# Fitting a minibinder to ribosomal protein uL29

Let's begin with the surface we want to cover. It lies on the archaeal large ribosomal subunit protein uL29, and it is mostly helical, with arginines and lysines scattered around a strip of small and hydrophobic side chains. Our binder is a helical protein of 86 residues.

Here is the target: MAQLKSEQIRKMSKEERNEQLKQLHETLLRQRASVAMGGAPSNPGLIKSVRQQIARILTINRMEDIKK

And here is the starting binder: SARAARERILESMKRTIRRLAPLAPSSPRLRELVDLFTRIVEAQEKALAGEEVEEEDEDFANVDIDTLRDLLKRFREDGARVAASQ

In silico complex, binder last:
């Protein structure tokens, strides 16, 4: 999944941002499950990218909630 | 370097917090913004120092530098707007 820039995330509705968070958390769960079941080793670049995206969205959510 | 650029942004955030904090008692919205950015700065500084960050603040510690720069810009704009309305 391509990373969204902070400007793009701010233009999204809160519902849209929360849907992106759900997809990103599911990606992390799939990565963890794959490693636990003896599949490929963890992909640390993917995990870092997904964690950065989650952090970006959550922080923007909090700032936007305050501005309302 | 990326670390140095991050540190400069955090210093700018701290200056903005110091400038806006005296206005926070008269504006609940500004108080919440000041509190949010104080937590962001603290989590980022802990991460830079290699210290453990509280689980609830881990997302603040993981925010990338480009997002920090954008958040600082917005914090300054919102603070100026609130200050002008008082």
């Amino acid at each position: 999944m391509a990373q969204l820039k902070s400007e793009q995330i701010r233009k999204m509705s809160k519902e849209e941002r929360n849907e992106q968070l759900k997809q990103l958390h599911e990606t992390l769960l799939r990565q963890r499950a794959s490693v636990a079941m003896g599949g490929a080793p963890s992909n640390p670049g993917l995990i870092k990218s997904v964690r950065q995206q989650i952090a970006r969205i959550l922080t923007i959510n909090r700032m936007e909630d305050i501005k309302k | 370097s990326a670390r140095a650029a991050r540190e400069r942004i955090l210093e700018s955030m701290k200056r903005t917090i110091r400038r806006l904090a005296p206005l926070a008692p008269s504006s609940p919205r500004l108080r919440e913004l000041v509190d949010l950015f104080t937590r962001i700065v603290e989590a980022q500084e802990k991460a830079l120092a290699g210290e453990e960050v509280e689980e609830e603040d881990e997302d603040f510690a993981n925010v990338d530098i480009d997002t920090l720069r954008d958040l600082l810009k917005r914090f300054r704009e919102d603070g100026a707007r609130v200050a002008a309305s008082q």

The binder's second helix lies against the target's R62, M63, I66 and K67. Its third helix and the following loop cover the target's A55, R56, L58 and T59, and its fourth helix reaches across to the target's S6 and R10.

Every structure here is predicted, and every outcome comes from comparing computed interfaces rather than from measurement. Changes always refer to binder residues.

## Trial 1: F75Y

F75, on the binder's fourth helix, only grazes the target's M63, and F75Y adds a hydroxyl to its ring. Against the target, this form is predicted to perform worse than the starting design, so we keep phenylalanine. No reliable bound arrangement emerges, but perhaps a polar group is unwelcome in these greasy surroundings.

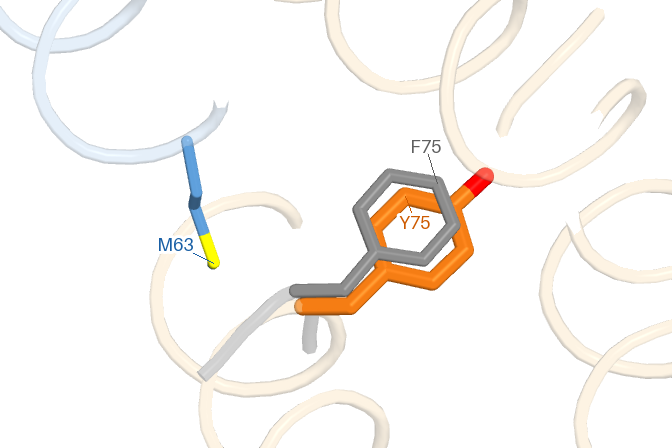
F75Y beside the target's M63, with the old side chain gray, the new one orange and the target residue blue. These views use one predicted model apiece and draw its polar contacts as dashes; only those that persist from model to model count as bonds in the text.

## Trial 2: N62Y

On the third helix, N62Y replaces an asparagine that brushes the target's Q52 and A55. Should we adopt it, we can expect the target to be held more tightly. The tyrosine lies against the target's R51 and hydrogen bonds to it, a likely source of the gain, since aromatic rings pair well with arginine's flat, charged end. This becomes the best design so far.

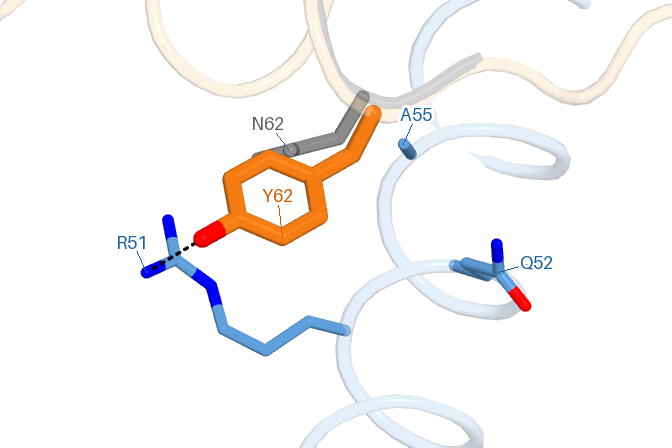
N62Y with the target's R51, Q52 and A55.

## Trial 3: D70A

The binder's D70, on the fourth helix, touches and hydrogen bonds to the target's S6 and forms a salt bridge with its R10. What D70A does, basically, is cut predicted binding sharply. The variant cannot be placed with confidence, presumably because a methyl group supplies neither polar interaction. Aspartate stays.

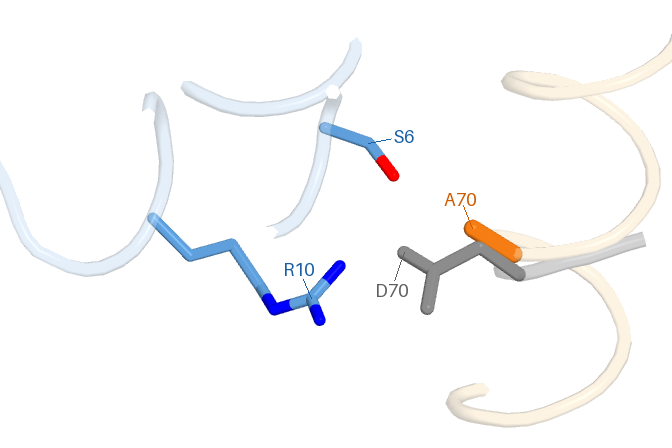
D70A, laid onto the earlier design's pose, near the target's S6 and R10.

## Trial 4: R39Y+I40V+D64S+R74K

On the binder's second helix, R39 sits near the target's similarly charged R62, and I40 skims the target's T59. The binder's loop residue D64 pairs with the target's R56, while its R74 lies by the target's R10 and rests on M63 there.

The computed effect on binding is strongly detrimental, and we keep none of the four. With no trustworthy complex to inspect, we can suspect the loss of the binder's D64 salt bridge but cannot single it out.

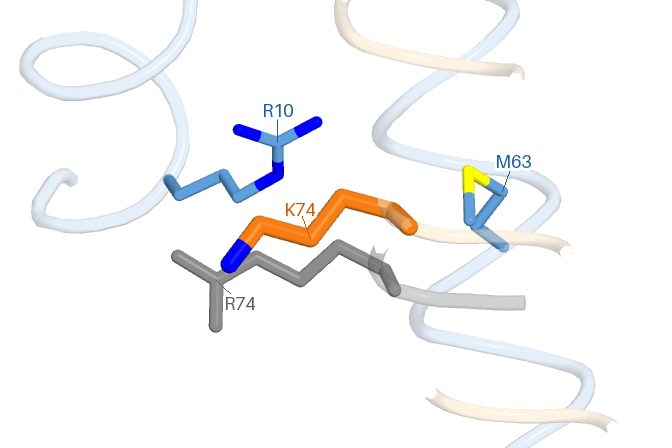
R74K with the target's R10 and M63.

## Trial 5: D70N

D70N turns the aspartate that engages the target's S6 and R10 into a neutral amide of similar shape. The modelled interface is plausibly far less stable, and its geometry is uncertain. Asparagine can still hydrogen bond, so together with alanine it suggests that the negative charge matters here. Again we keep aspartate.

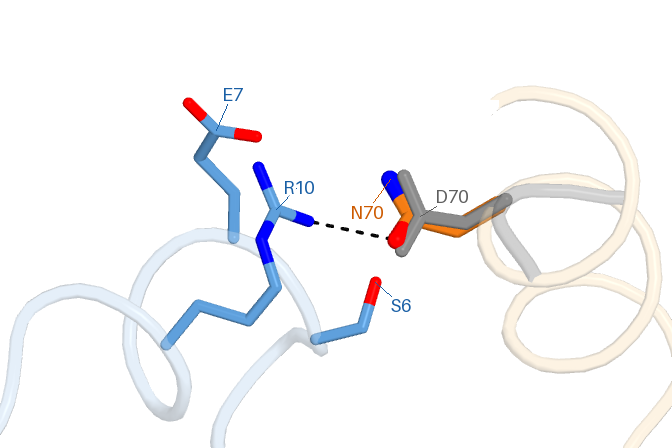
D70N with the target's S6, E7 and R10.

## Trial 6: R29D+E32V+R39Q+Y62D

The binder's R29 and E32, on the second helix, cover the target's I66, and that arginine also hydrogen bonds to the target's backbone at K67. The binder's R39 and Y62 face the target's R62 and R51, respectively.

Think of this set as a large downgrade to predicted binding, one we leave behind. No dependable pose appears, possibly because contacts are disturbed at both ends of the site.

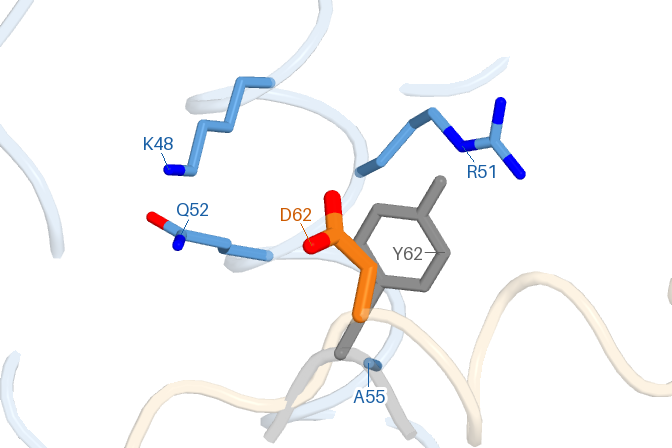
Y62D with the target's K48, R51, Q52 and A55.

## Trial 7: V63L

In the loop after the third helix, V63L lengthens a side chain resting on the target's A55. The leucine form is predicted to perform better than the best design so far, and we carry it forward alongside N62Y.

Leucine rests on the same alanine. Elsewhere, the binder's D59 gains a salt bridge with the target's R51, while the target's M63 loses contact with the binder's L33, L36 and R74. The larger side chain may seat the binder a little differently.

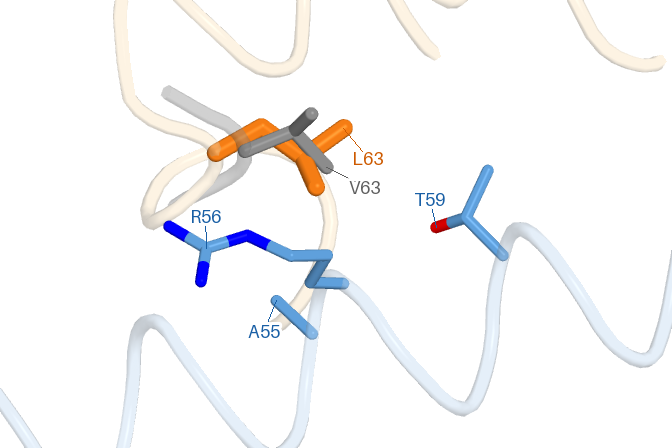
V63L with the target's A55, R56 and T59.

## Trial 8: R29Y+E32V+D70W+R74W

The binder's R29 and E32 meet the target around I66, while its D70 and R74 sit at the target's R10. Should all four changes be adopted, the target is expected to be held far more weakly, so we pass. The bound geometry is unresolved, though trading so many charges for mostly bulky, greasy groups probably suits this surface poorly.

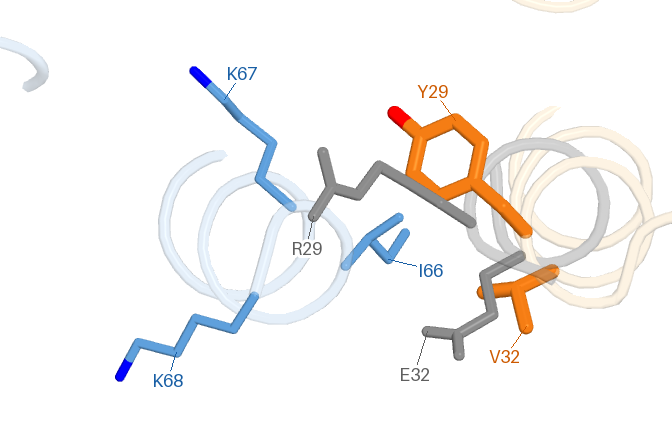
R29Y+E32V with the target's I66, K67 and K68.

## Trial 9: Y62F

The binder's Y62 now leans on the target's R51 without its earlier hydrogen bond, and Y62F removes the hydroxyl. What this does, basically, is leave predicted binding about where it was. Phenylalanine makes the same contact, which suggests that the ring does the work. Tyrosine remains in the best design so far.

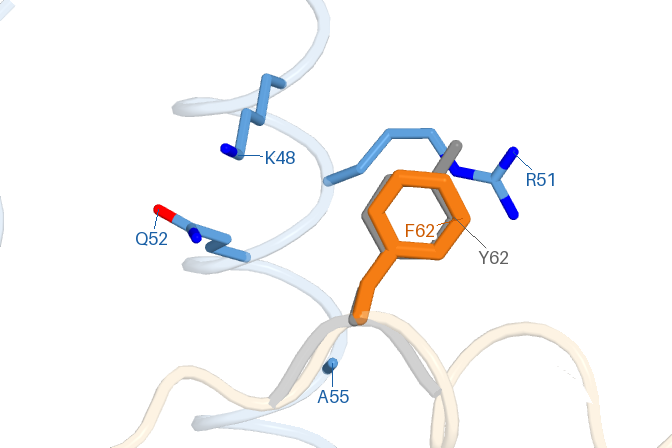
Y62F with the target's K48, R51, Q52 and A55.

## Trial 10: Y62Q

Y62Q exchanges that ring on the target's R51 for a flexible amide. The effect on modelled binding is severely detrimental. Glutamine only skims the target's R51, Q52 and A55, and the binder's D59 loses its salt bridge. The ring, which we keep, may both cover the arginine and help position it.

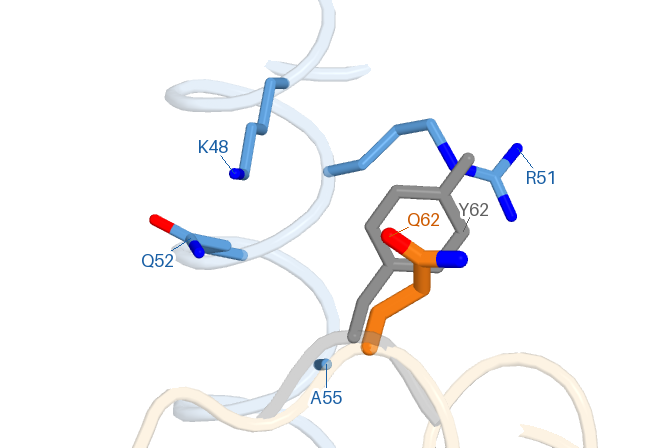
Y62Q with the target's K48, R51, Q52 and A55.

## Trial 11: R29K+R39I+L63F+T67G

The binder's R29 lies across the target's I66 and K67 and hydrogen bonds to the backbone at I66 and K68. Its R39 neighbours the target's R62, its L63 touches the target's A55, and its T67, on the fourth helix, hydrogen bonds to the target's R56.

After these changes the predicted interface is plausibly much less stable, and we drop them. Lysine retains only the bond to the target's K68, isoleucine and glycine make no lasting contact, and the binder's D70 slips off the target's S6. Phenylalanine spreads over the target's A55, R56 and T59, apparently without making up for the losses.

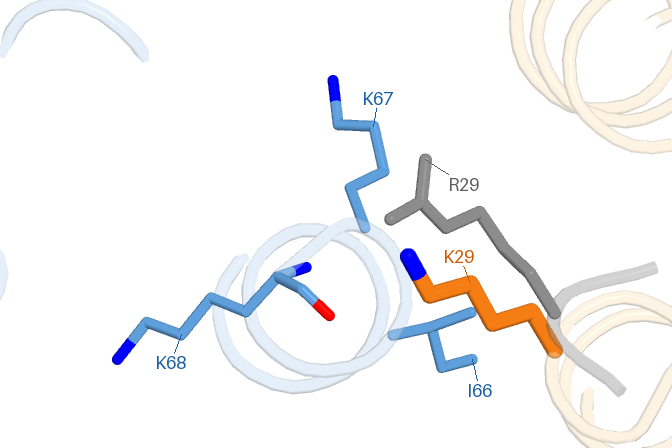
R29K with the target's I66, K67 and K68.

## Trial 12: D78V

Further along the fourth helix, the binder's D78 lightly touches the target's M63 and K67. Think of D78V as a downgrade to computed binding. Valine settles against the target's K67, and the binder's L33 regains the target's M63, so the contacts don't explain the result. A negative charge may simply be useful near lysine, and aspartate stays.

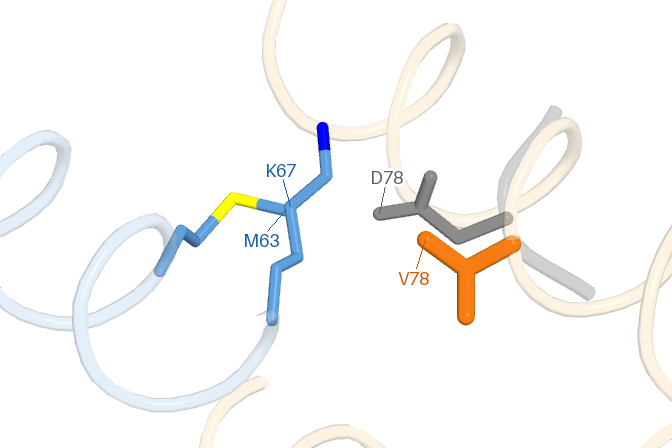
D78V with the target's M63 and K67.

## Trial 13: R29W+D59G+D64Q+D70T

Here the binder's R29 holds the end of the target's chain, and its D59, D64 and D70 form salt bridges with the target's R51, R56 and R10. The variant is predicted to perform far worse than the best design so far and is set aside. It finds no convincing placement, plausibly because three acids facing a positive surface disappear together.

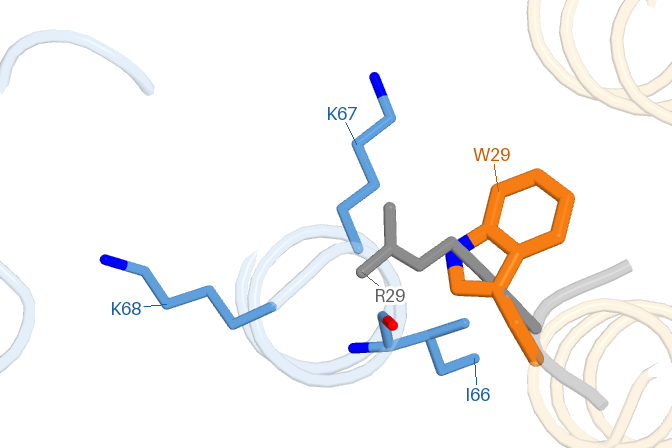
R29W with the target's I66, K67 and K68.

## Trial 14: L36I+Y62R+D70W+R74V

The binder's L36, on the second helix, touches the target's R62. Its Y62 covers the target's R51, and its D70 and R74 meet the target's R10. Should we adopt this set, the prediction is a weaker hold, so we decline it.

Isoleucine moves to the target's I66 and valine to its M63. Tryptophan covers the target's S6, E7, R10 and I60, hydrogen bonding to E7, which may partly replace the aspartate's contribution. But the new arginine faces the target's R51, and the binder's D59 salt bridge goes. Poorer charge pairing seems to outweigh the added packing.

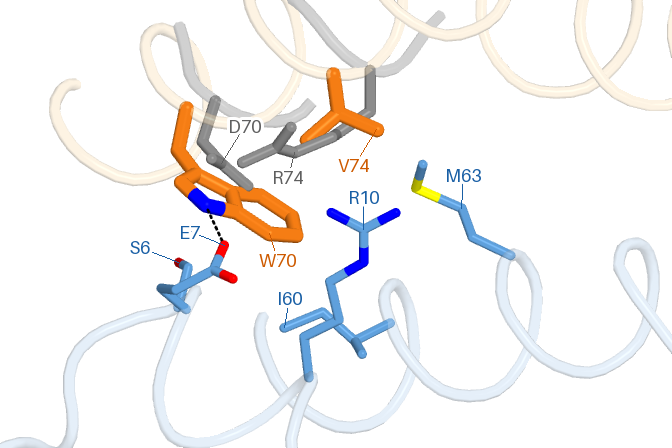
D70W+R74V with the target's S6, E7, R10, I60 and M63.

## Trial 15: R29P+Y62D+D78I+Q86S

The binder's R29 and D78 sit around the target's K67, its Y62 rests on the target's R51, and its terminal Q86 has no regular partner. What this set does, basically, is greatly reduce predicted binding, and it goes no further.

Aspartate forms a salt bridge with the target's R51, but the binder's D59 loses its own. Isoleucine meets the target's K67, and serine stays free. Proline only grazes the target's I66, so the missing backbone hydrogen bonds and the missing ring are both suspects.

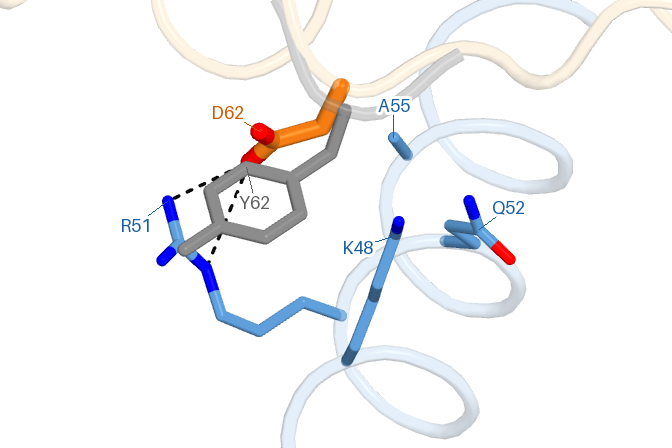
Y62D with the target's K48, R51, Q52 and A55.

## Trial 16: E58Q+Y62E+L63M+R74A

On the binder's third helix, E58 brushes the target's R51, which the binder's Y62 covers. Its L63 and R74 lie on the target's A55 and R10. The predicted effect on binding is heavily detrimental, and nothing is carried forward. No credible complex results; losing the ring fits what we saw with glutamine, but any of the four could contribute.

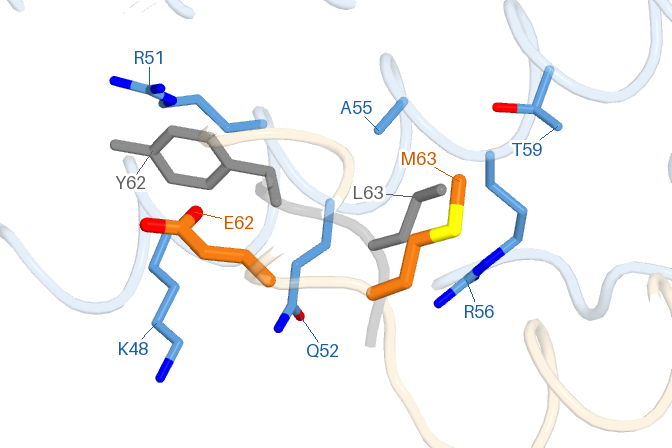
Y62E+L63M with the target's K48, R51, Q52, A55, R56 and T59.

## Trial 17: F60N+Y62F+R74H+V82I

The binder's F60, on the third helix, now scarcely reaches the target's T59. Its Y62 and R74 lie against the target's R51 and R10, and its V82, on the fourth helix, has no consistent contact. The modelled interface after these changes is plausibly more stable, and we keep all four.

Histidine touches and hydrogen bonds to the target's R10, and phenylalanine stays on its R51. Asparagine and isoleucine just brush the target's T59 and I66. Meanwhile, the binder's D59 salt bridge is lost and its R81 approaches the target's K67. Replacing a repulsion between arginines with a hydrogen bond is an attractive explanation, but no trial isolates it.

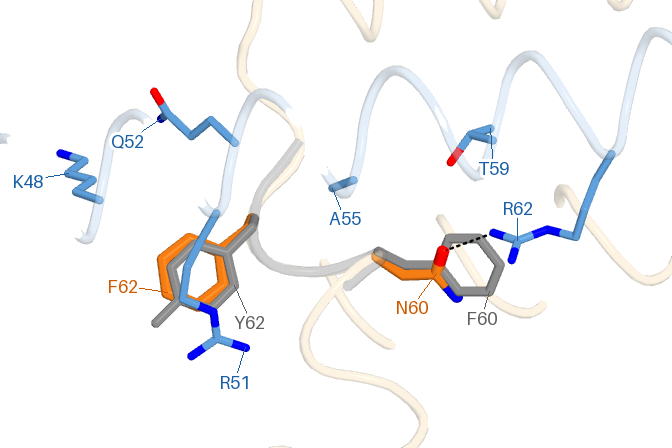
Y62F+F60N with the target's K48, R51, Q52, A55, T59 and R62.

## What this target wants

The best design overall carries F60N+N62F+V63L+R74H+V82I relative to the start, and is predicted to bind far better, with a confidently modelled interface.

Here is its sequence: SARAARERILESMKRTIRRLAPLAPSSPRLRELVDLFTRIVEAQEKALAGEEVEEEDEDNAFLDIDTLRDLLKHFREDGARIAASQ

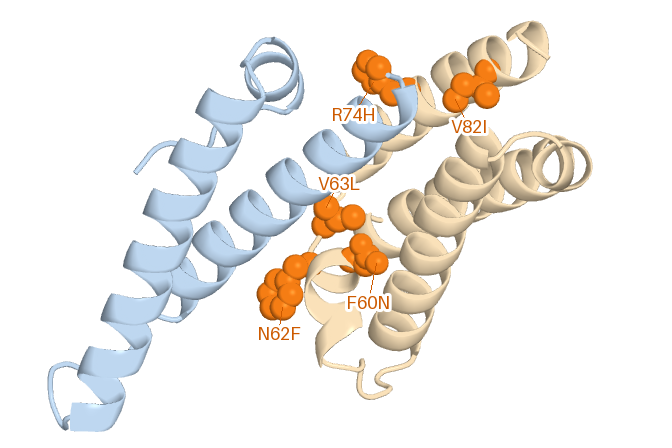
The final complex, with the target pale blue, the binder pale orange and side chains that differ from the start as orange spheres.

So what should we take away? The predictions favor a binder that gives the target's arginines suitable partners. The clearest cases are an aromatic ring at binder position 62 against the target's R51, and aspartate at binder position 70 against the target's S6 and R10. They also favor leucine over valine at binder position 63, aspartate over valine at 78, and phenylalanine over tyrosine at 75.

Other preferences rest on contacts and grouped changes, so hold them more loosely. The binder's E58 pairs with the target's R51, its D64 and T67 engage the target's R56, and its H74 bonds to the target's R10. Its R29 reaches the target's terminal backbone, while its L33, L36, F37 and L71 provide hydrophobic cover from the target's T59 to I66.

Above all, the predictions argue against stripping away the acids that face this positive surface, or trading the ring at binder position 62 for a small polar or charged side chain.